Researcher: The target is an EthD domain-containing protein from Pseudomonadota.

Target sequence: MGALKVVSFLKRRPDLDLPAFSEYWRSVHKAHAMKLVEAGFIRGYIQNHPLGAGLDGLATIADGSPELWIDSADCLQRLVQSPEYLEGAGPDEANFSAPPVIACVAEERVLRDGEAPAGAIKLMLAVRRHPQLEMAEFRERWLAGESALLPQRCLRLTRHAALDDDAPIHGTEFSWWPDLETLRQAWQGRDPAAAEMLVARHSLAGLLALEEVVVAPPAQHCEPTSLLPEPVQTES

Starting binder: MKITNPEGVEVEVLEKTDDSLFVRFTDGDETFDAVLENYGDAYKHGNYYLFLYYDEDRDKSYWLYIEKD

Folding the sequences together gives this model.
């Protein structure tokens, strides 16, 4: 089993604009989350803040997405029962986000291990498995990088598969792009049917984000795959 | 019954039957009506149904949080 990660998606409170949502999350809520890190529950922590832009035809799943690296699903259970969560990060969610929080525990695979510069655009895509596939078969094929959702000219690419079929989202794919124009051209050139045998029809939703690394995630082994094209060359 | 989404699209429930919601979307300057059929079969998450509605006329999907009760 690879490294475990909680991938979550947050809606902002309807009375907040995107900058206010990000400011509270980046400052006040982060302080609560750091108590969980200090207590040893979390090995890595990334905040993905909304870019405020979209892609034609892509439903927006959320306003922001935290990523938390954990040692086990049991560790997550202890986290949510801890005083640091129950008296801190948990109640604080209502101060900037609206329920529900969509979350799943997922296995991560790094499919392209490139560096993304500061300011790179992160596309966070979410899918549900094709209903004719068992979850174990979906997980294996998805994590292997089968059926690319975009022309794969991104700087970095990761995929994540939920451990539980009951999860609201079965797979996610994160890709990093040098700028929005490059991403939009790749999106326009995609084959919308490329993953139709792996992913449920019309299950694709996502978020464009700017990544902020709060606690560097644990190092991971990356296996090269012949299915991935070369990354897009960034220009200054 | 309340429906929200992250894109700020307003979705008003006009009529509810046993298994469907007749709704009105206000998406920017566009207003249109739709039927969310079998919304109770959507993925259940706490006190919400998570319903991904595909509108063929606009070739667009909307991620909807439909609050139960």
């Amino acid at each position: 089993m690879g490294a475990l990660k909680v991938v979550s998606f947050l809606k902002r409170r309807p009375d907040l604009d995107l900058p206010a949502f990000s400011e509270y999350w980046r400052s006040v809520h982060k302080a609560h989350a750091m108590k969980l890190v200090e207590a040893g529950f979390i090995r890595g922590y990334i905040q993905n803040h909304p870019l405020g832009a979209g892609l034609d035809g892509l439903a927006t799943i959320a306003d922001g997405s935290p990523e938390l690296w954990i040692d086990s699903a049991d560790c997550l259970q202890r986290l949510v029962q801890s005083p640091e969560y129950l008296e801190g990060a948990g109640p604080d969610e209502a101060n900037f986000s609206a329920p529900p929080v969509i979350a799943c525990v997922a296995e991560e695979r790094v499919l392209r291990d490139g560096e993304a510069p500061a300011g790179a655009i992160k596309l966070m895509l979410a899918v549900r498995r094709h209903p004719q596939l068992e979850m174990a078969e979906f997980r294996e094929r998805w994590l292997a990088g089968e059926s690319a959702l975009l022309p794969q000219r991104c700087l970095r690419l990761t995929r994540h598969a939920a451990l539980d079929d009951d999860a609201p989202i079965h797979g996610t794919e994160f890709s990093w792009w040098p700028d929005l124009e490059t991403l939009r051209q790749a999106w326009q050139g995609r084959d919308p049917a490329a993953a139709e045998m792996l992913v449920a029809r019309h299950s694709l939703a996502g978020l464009l984000a700017l990544e902020e690394v709060v606690v560097a995630p644990p190092a991971q082994h990356c296996e090269p795959t012949s299915l991935l094209p070369e990354p897009v060359q960034t220009e200054s | 019954m309340k429906i929200t989404n992250p894109e700020g699209v307003e979705v008003e429930v006009l009529e509810k039957t046993d298994d469907s919601l007749f709704v009105r979307f206000t998406d920017g300057d566009e207003t249109f009506d739709a039927v969310l059929e079998n919304y109770g079969d959507a993925y259940k998450h706490g006190n919400y149904y998570l319903f991904l509605y595909y509108d063929e006329d606009r070739d667009k999907s909307y991620w909807l949080y439909i609050e139960k009760d």

All structures and effects here are computed predictions, with no lab measurement behind them.

Assume the binder takes Y48V and Y65L. Y48 rests on the target's P99 and P100, Y65 on its K11, P100 and I102, and they hydrogen-bond to the backbone of P99 and I61 respectively. Is binding predicted to drop?

Modeller: Yes, steeply, and no reliable pose emerges. Losing both rings and both hydroxyls probably strips too much from this patch, though neither mutation can be blamed individually.

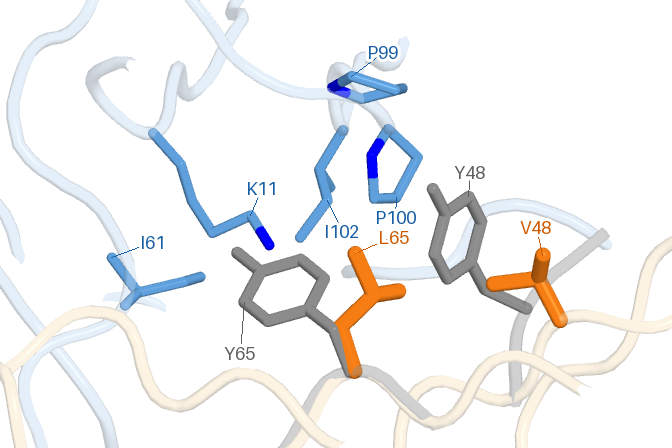
Y48V and Y65L overlaid on the parent pose near target K11, P99, P100 and I102, with old side chains gray, new ones orange and target residues blue. Each close-up shows one of several predicted models, with close polar atoms joined by dashes; the text goes by what most predictions agree on, which may be fewer bonds.

Researcher: The binder's loop residue E7 touches the target's T60, hydrogen-bonding to its side chain and backbone. Does predicted binding survive E7D intact?

Modeller: Yes, and it improves, so E7D enters the parent sequence. Aspartate keeps the same contacts, although binder T4 and Y43 lose hydrogen bonds to target K11 and D166. The shorter side chain may give up less freedom in gripping T60.

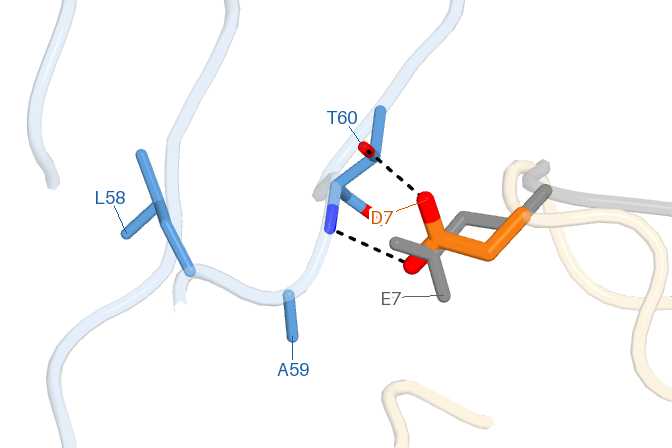
E7D beside target L58, A59 and T60.

Researcher: Binder W63 lies against target I61 and I102, and Y65 against K11, P100 and I102. Both hydrogen-bond to I61's backbone. Where does the W63L, Y65F mutant land relative to the parent sequence?

Modeller: Far below it in the predictions, without a trustworthy pose. Neither new side chain can donate a hydrogen bond, and this parent may depend on that anchoring.

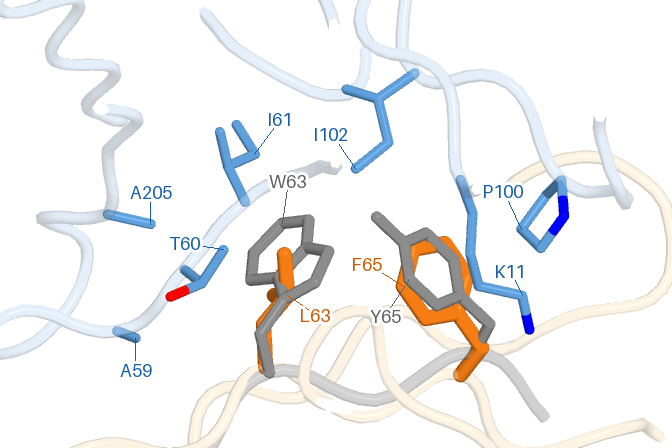
W63L and Y65F near target K11, I61, P100 and I102.

Researcher: Binder Y54 leans on target H202, while Y62 only grazes A59. Claim: the Y54H, Y62F mutant and the parent sequence are predicted to bind about equally. True or false?

Modeller: False; the mutant is predicted to bind worse. Both positions keep their contacts, and the additions elsewhere, including a salt bridge from binder E56 to target R201, don't explain the decline. Histidine's smaller, more polar ring may suit H202 less.

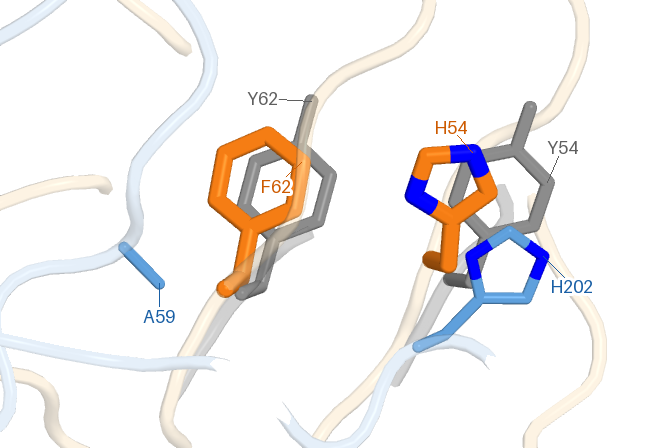
Y54H and Y62F with target H202 and A59.

Researcher: Suppose the binder gets Y43R and Y54F, where Y43 touches target R128 and Y54 touches H202. Is binding expected to fall?

Modeller: Yes, sharply, with no dependable placement on the target. Arginine could be repelled by R128, or the hydroxyl of Y54 could matter; the pair leaves that open.

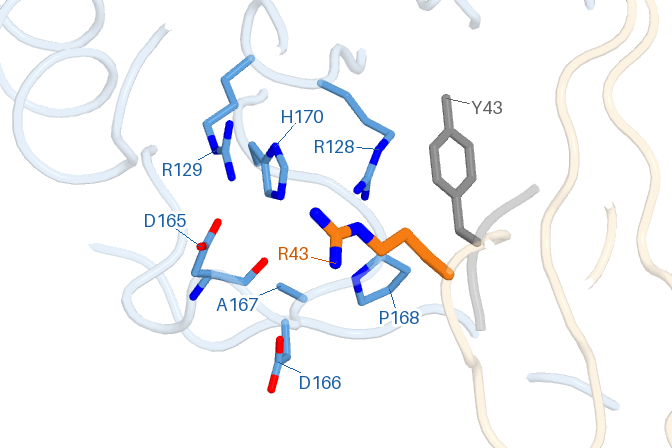
Y43R superimposed on the parent pose near target R128, D166 and P168.

Researcher: G8, in a binder loop, has no lasting target contact. Does modelled binding hold up under G8D?

Modeller: No, it weakens, even though the aspartate forms a salt bridge with target R12. Binder W63 also shifts its packing from target I61 to A205. Glycine may allow a loop shape worth more than an exposed charge pair.

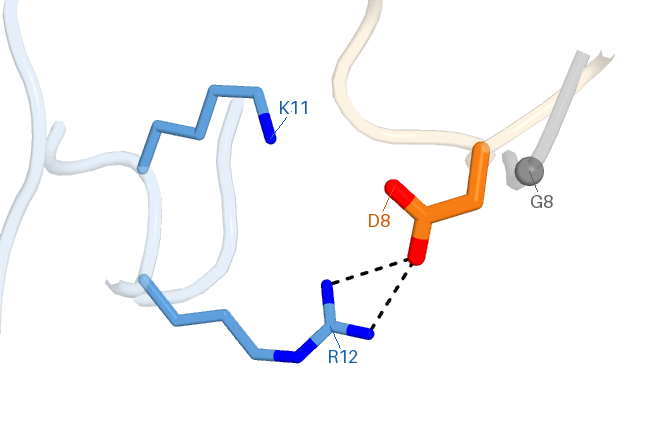
G8D near target K11 and R12.

Researcher: Binder W63 covers target I61 and I102 and hydrogen-bonds to the I61 backbone. Where does W63L alone fall against the parent sequence?

Modeller: Far below it in predicted binding. Leucine still touches I61 but loses I102 and the hydrogen bond, and contacts gained elsewhere don't compensate. This parent seems to need the indole's reach or its donor.

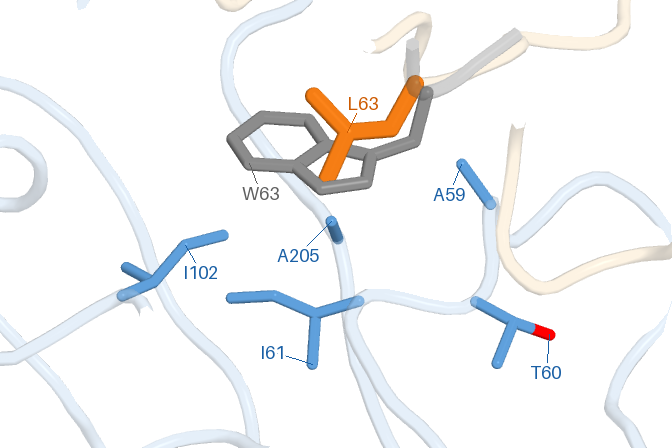
W63L among target I61, I102 and A205.

Researcher: The binder's P6 nestles against target K11, T60 and A62. True or false: P6V leaves predicted binding about the same?

Modeller: False; it is predicted to be much stronger, and P6V joins the parent sequence. Valine keeps those neighbours and adds target D63. Binder Y43 moves from target R128 to D166 and A167, and W63 reaches A205. Releasing proline's backbone constraint may let the binder seat better.

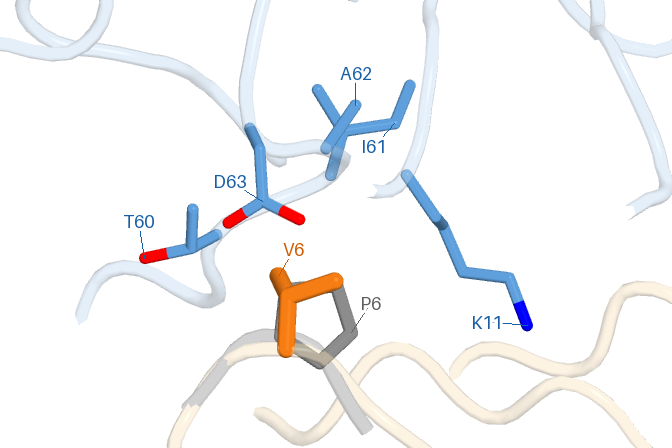
P6V against target K11, T60, A62 and D63.

Researcher: Now binder W63 touches target I61, I102 and A205 without a hydrogen bond. Y65 still contacts K11, P100 and I102 and bonds to I61's backbone. Assume W63L and Y65F go into this parent. Is binding predicted to drop?

Modeller: No, it's predicted to rise, and both are kept. L63 touches only I61, while F65 retains the ring's packing without the hydrogen bond. The same pair did badly before P6V, so the valine appears to make those polar anchors dispensable. The contacts don't explain the gain itself.

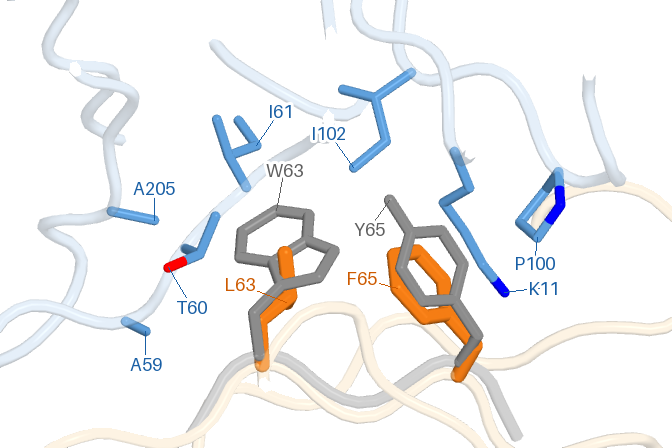
W63L and Y65F beside target K11, I61, P100, I102 and A205.

Researcher: Binder H45 only brushes target P100 and V101, as Y62 does A59. Does computed binding come through H45I and Y62L intact?

Modeller: Yes, and it improves, so the parent sequence takes both. I45 settles against target P100, I102 and P168, and binder Y43 gains a hydrogen bond to D166, while L62 stays marginal. Isoleucine plausibly suits that nonpolar cluster better than histidine, but its share isn't isolated.

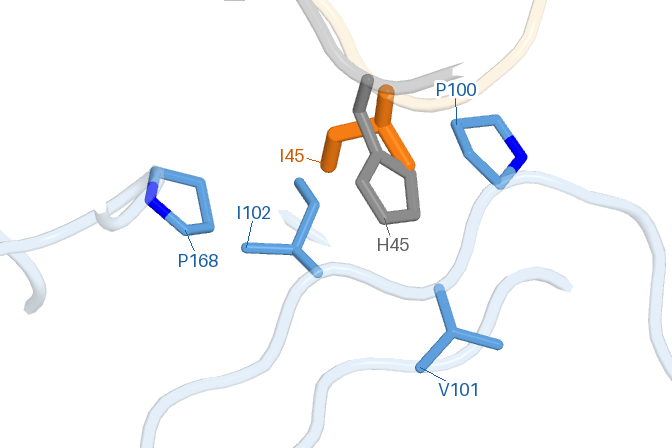
H45I with target P100, V101, I102 and P168.

Researcher: The binder's L63 sits against the target's I61. Where does L63D rank beside the parent sequence?

Modeller: Far lower, and the prediction finds no convincing pose. A carboxylate against isoleucine would probably shed water without gaining a partner, a cost that neither leucine nor tryptophan pays.

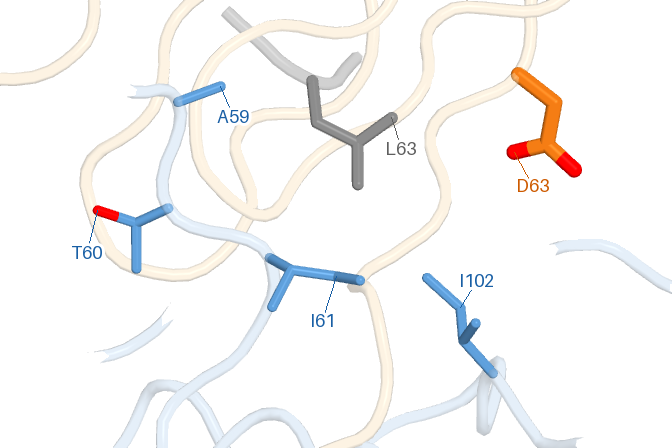
L63D laid onto the parent pose near target T60, I61 and I102.

Researcher: Binder V6 contacts target K11, T60 and A62, and D7 hydrogen-bonds to T60's side chain and backbone. Claim: reverting with V6P and D7E leaves predicted binding level. True or false?

Modeller: False; it gets worse. Proline adds contact with target I61, but glutamate loses the bond to T60's side chain, and binder K60 leaves target G57. This agrees with the earlier gains at both positions without apportioning the loss.

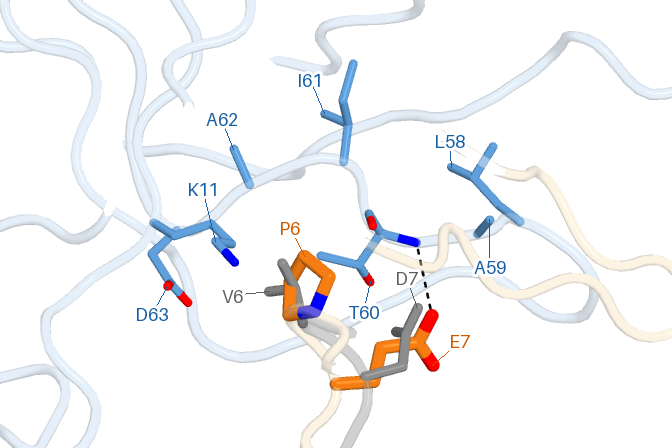
V6P and D7E near target K11, T60, I61 and A62.

Researcher: Take V6S with D59Y. Binder V6 lies against target K11, T60 and A62, and D59 just skims G57. Is binding predicted to weaken?

Modeller: Yes, greatly, leaving no credible pose. Serine lacks the nonpolar bulk that valine and proline supply, a likely cost, though tyrosine could also disturb the strand beside G57.

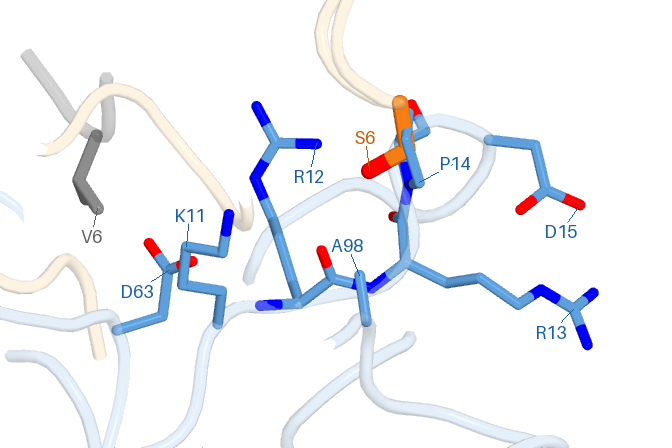
V6S overlaid on the parent pose near target K11, R12 and D63.

Researcher: Binder Y54 meets target H202, and F65 meets K11, P100 and I102. Does predicted binding withstand Y54S and F65D?

Modeller: No, it falls a long way, and the pose becomes uncertain. Both rings are gone and a charge lands at a largely nonpolar patch. Either change might be enough.

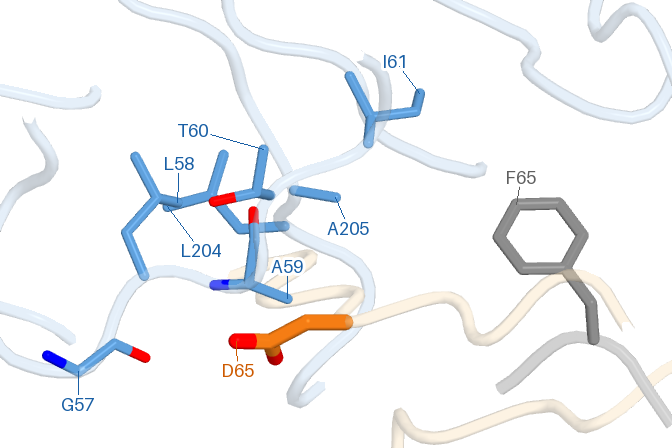
F65D superimposed on the parent pose, with target T60, I61, L204 and A205.

Researcher: L50, on a binder strand, touches target I102. Where does L50M stand relative to the parent sequence?

Modeller: On par in the predictions, so leucine stays. Methionine keeps I102 and also reaches target P168. Either hydrophobic side chain seems adequate, and the extra contact brings no evident benefit.

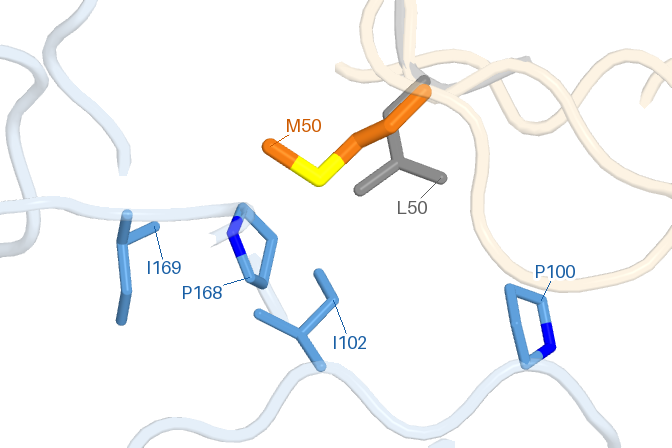
L50M near target I102 and P168.

Researcher: Binder S61 shares a backbone-to-backbone hydrogen bond with target G57. Claim: the S61I mutant is predicted to bind about as well as the parent sequence. True or false?

Modeller: False; it is predicted to bind far worse, with no well-defined pose. Isoleucine has the same backbone atoms, so its bulky, branched side chain may prevent the close approach that bond requires.

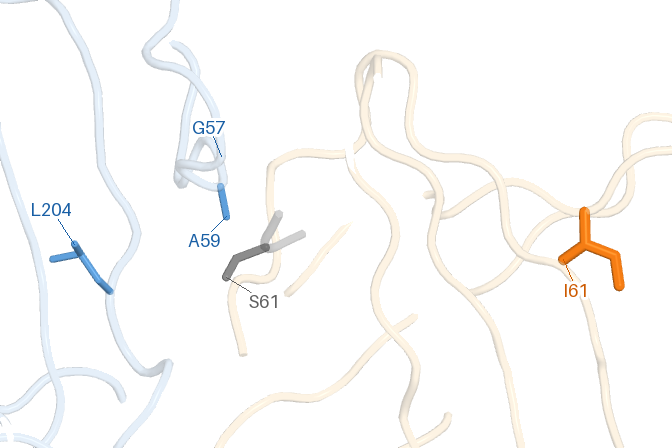
S61I laid onto the parent pose near target G57, A59 and L204.

Researcher: Assume F32Y is introduced, at a binder strand position with no persistent target contact. Is binding predicted to drop?

Modeller: No, it's predicted to stay level, and F32 remains. Tyrosine makes no steady contact either, so its hydroxyl presumably has little bearing on the interface.

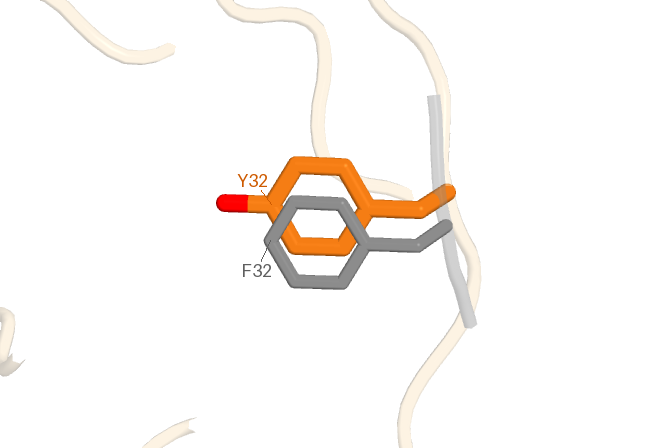
F32Y, with no target residue close enough to draw.

Researcher: Binder Y48 rests on target P99 and P100. Does modelled binding survive Y48T?

Modeller: Yes, about intact, and the parent sequence keeps Y48. Threonine holds only P100, while binder L52 picks up target L204 and S61 picks up A59. The ring looks dispensable here. That casts suspicion on Y65L in the first mutant, although both the parent and the replacement at 48 differed.

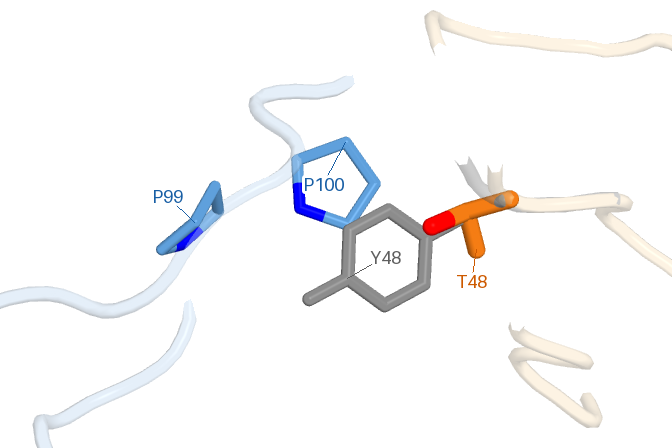
Y48T beside target P99 and P100.

Researcher: Which design comes out best overall?

Modeller: The one carrying P6V, E7D, H45I, Y62L, W63L and Y65F. It has a confidently modelled interface and is predicted to bind far better than the start.

Final binder: MKITNVDGVEVEVLEKTDDSLFVRFTDGDETFDAVLENYGDAYKIGNYYLFLYYDEDRDKSLLLFIEKD

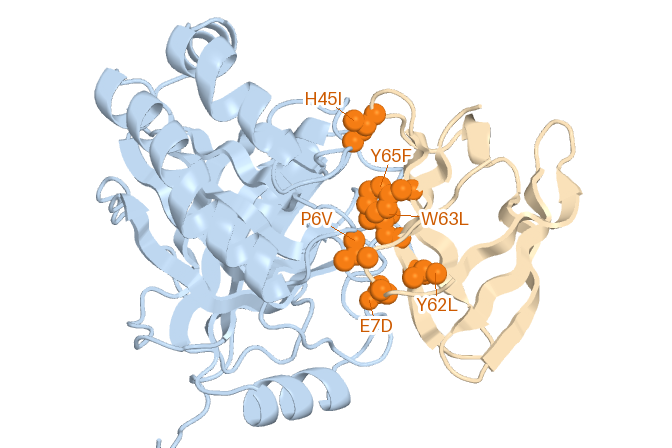
The final complex, with the target pale blue, the binder pale orange and side chains that differ from the start as orange spheres.

Researcher: What does this target want from a binder?

Modeller: The predictions favor a binder loop that grips the target around T60: valine at 6 against K11, T60 and A62, aspartate at 7 for hydrogen bonds, and glycine at 8.

They also favor nonpolar cover for the target's I61, P100, I102 and P168, from the binder's L63, F65, I45 and L50. Methionine serves equally at 50, and threonine can replace tyrosine at 48. Leucine at 63 is favored only in designs that also have V6 and F65.

At the edges, the best design keeps Y43 against target D166, A167 and P168, Y54 against H202, and a small serine at 61 where the backbone bonds to G57. Every mutant replacing either tyrosine fares worse, though always with a second mutation present.

The predictions argue against bulk at binder position 61, charge at 63 and probably 65, and trading the glycine at 8 for a salt bridge.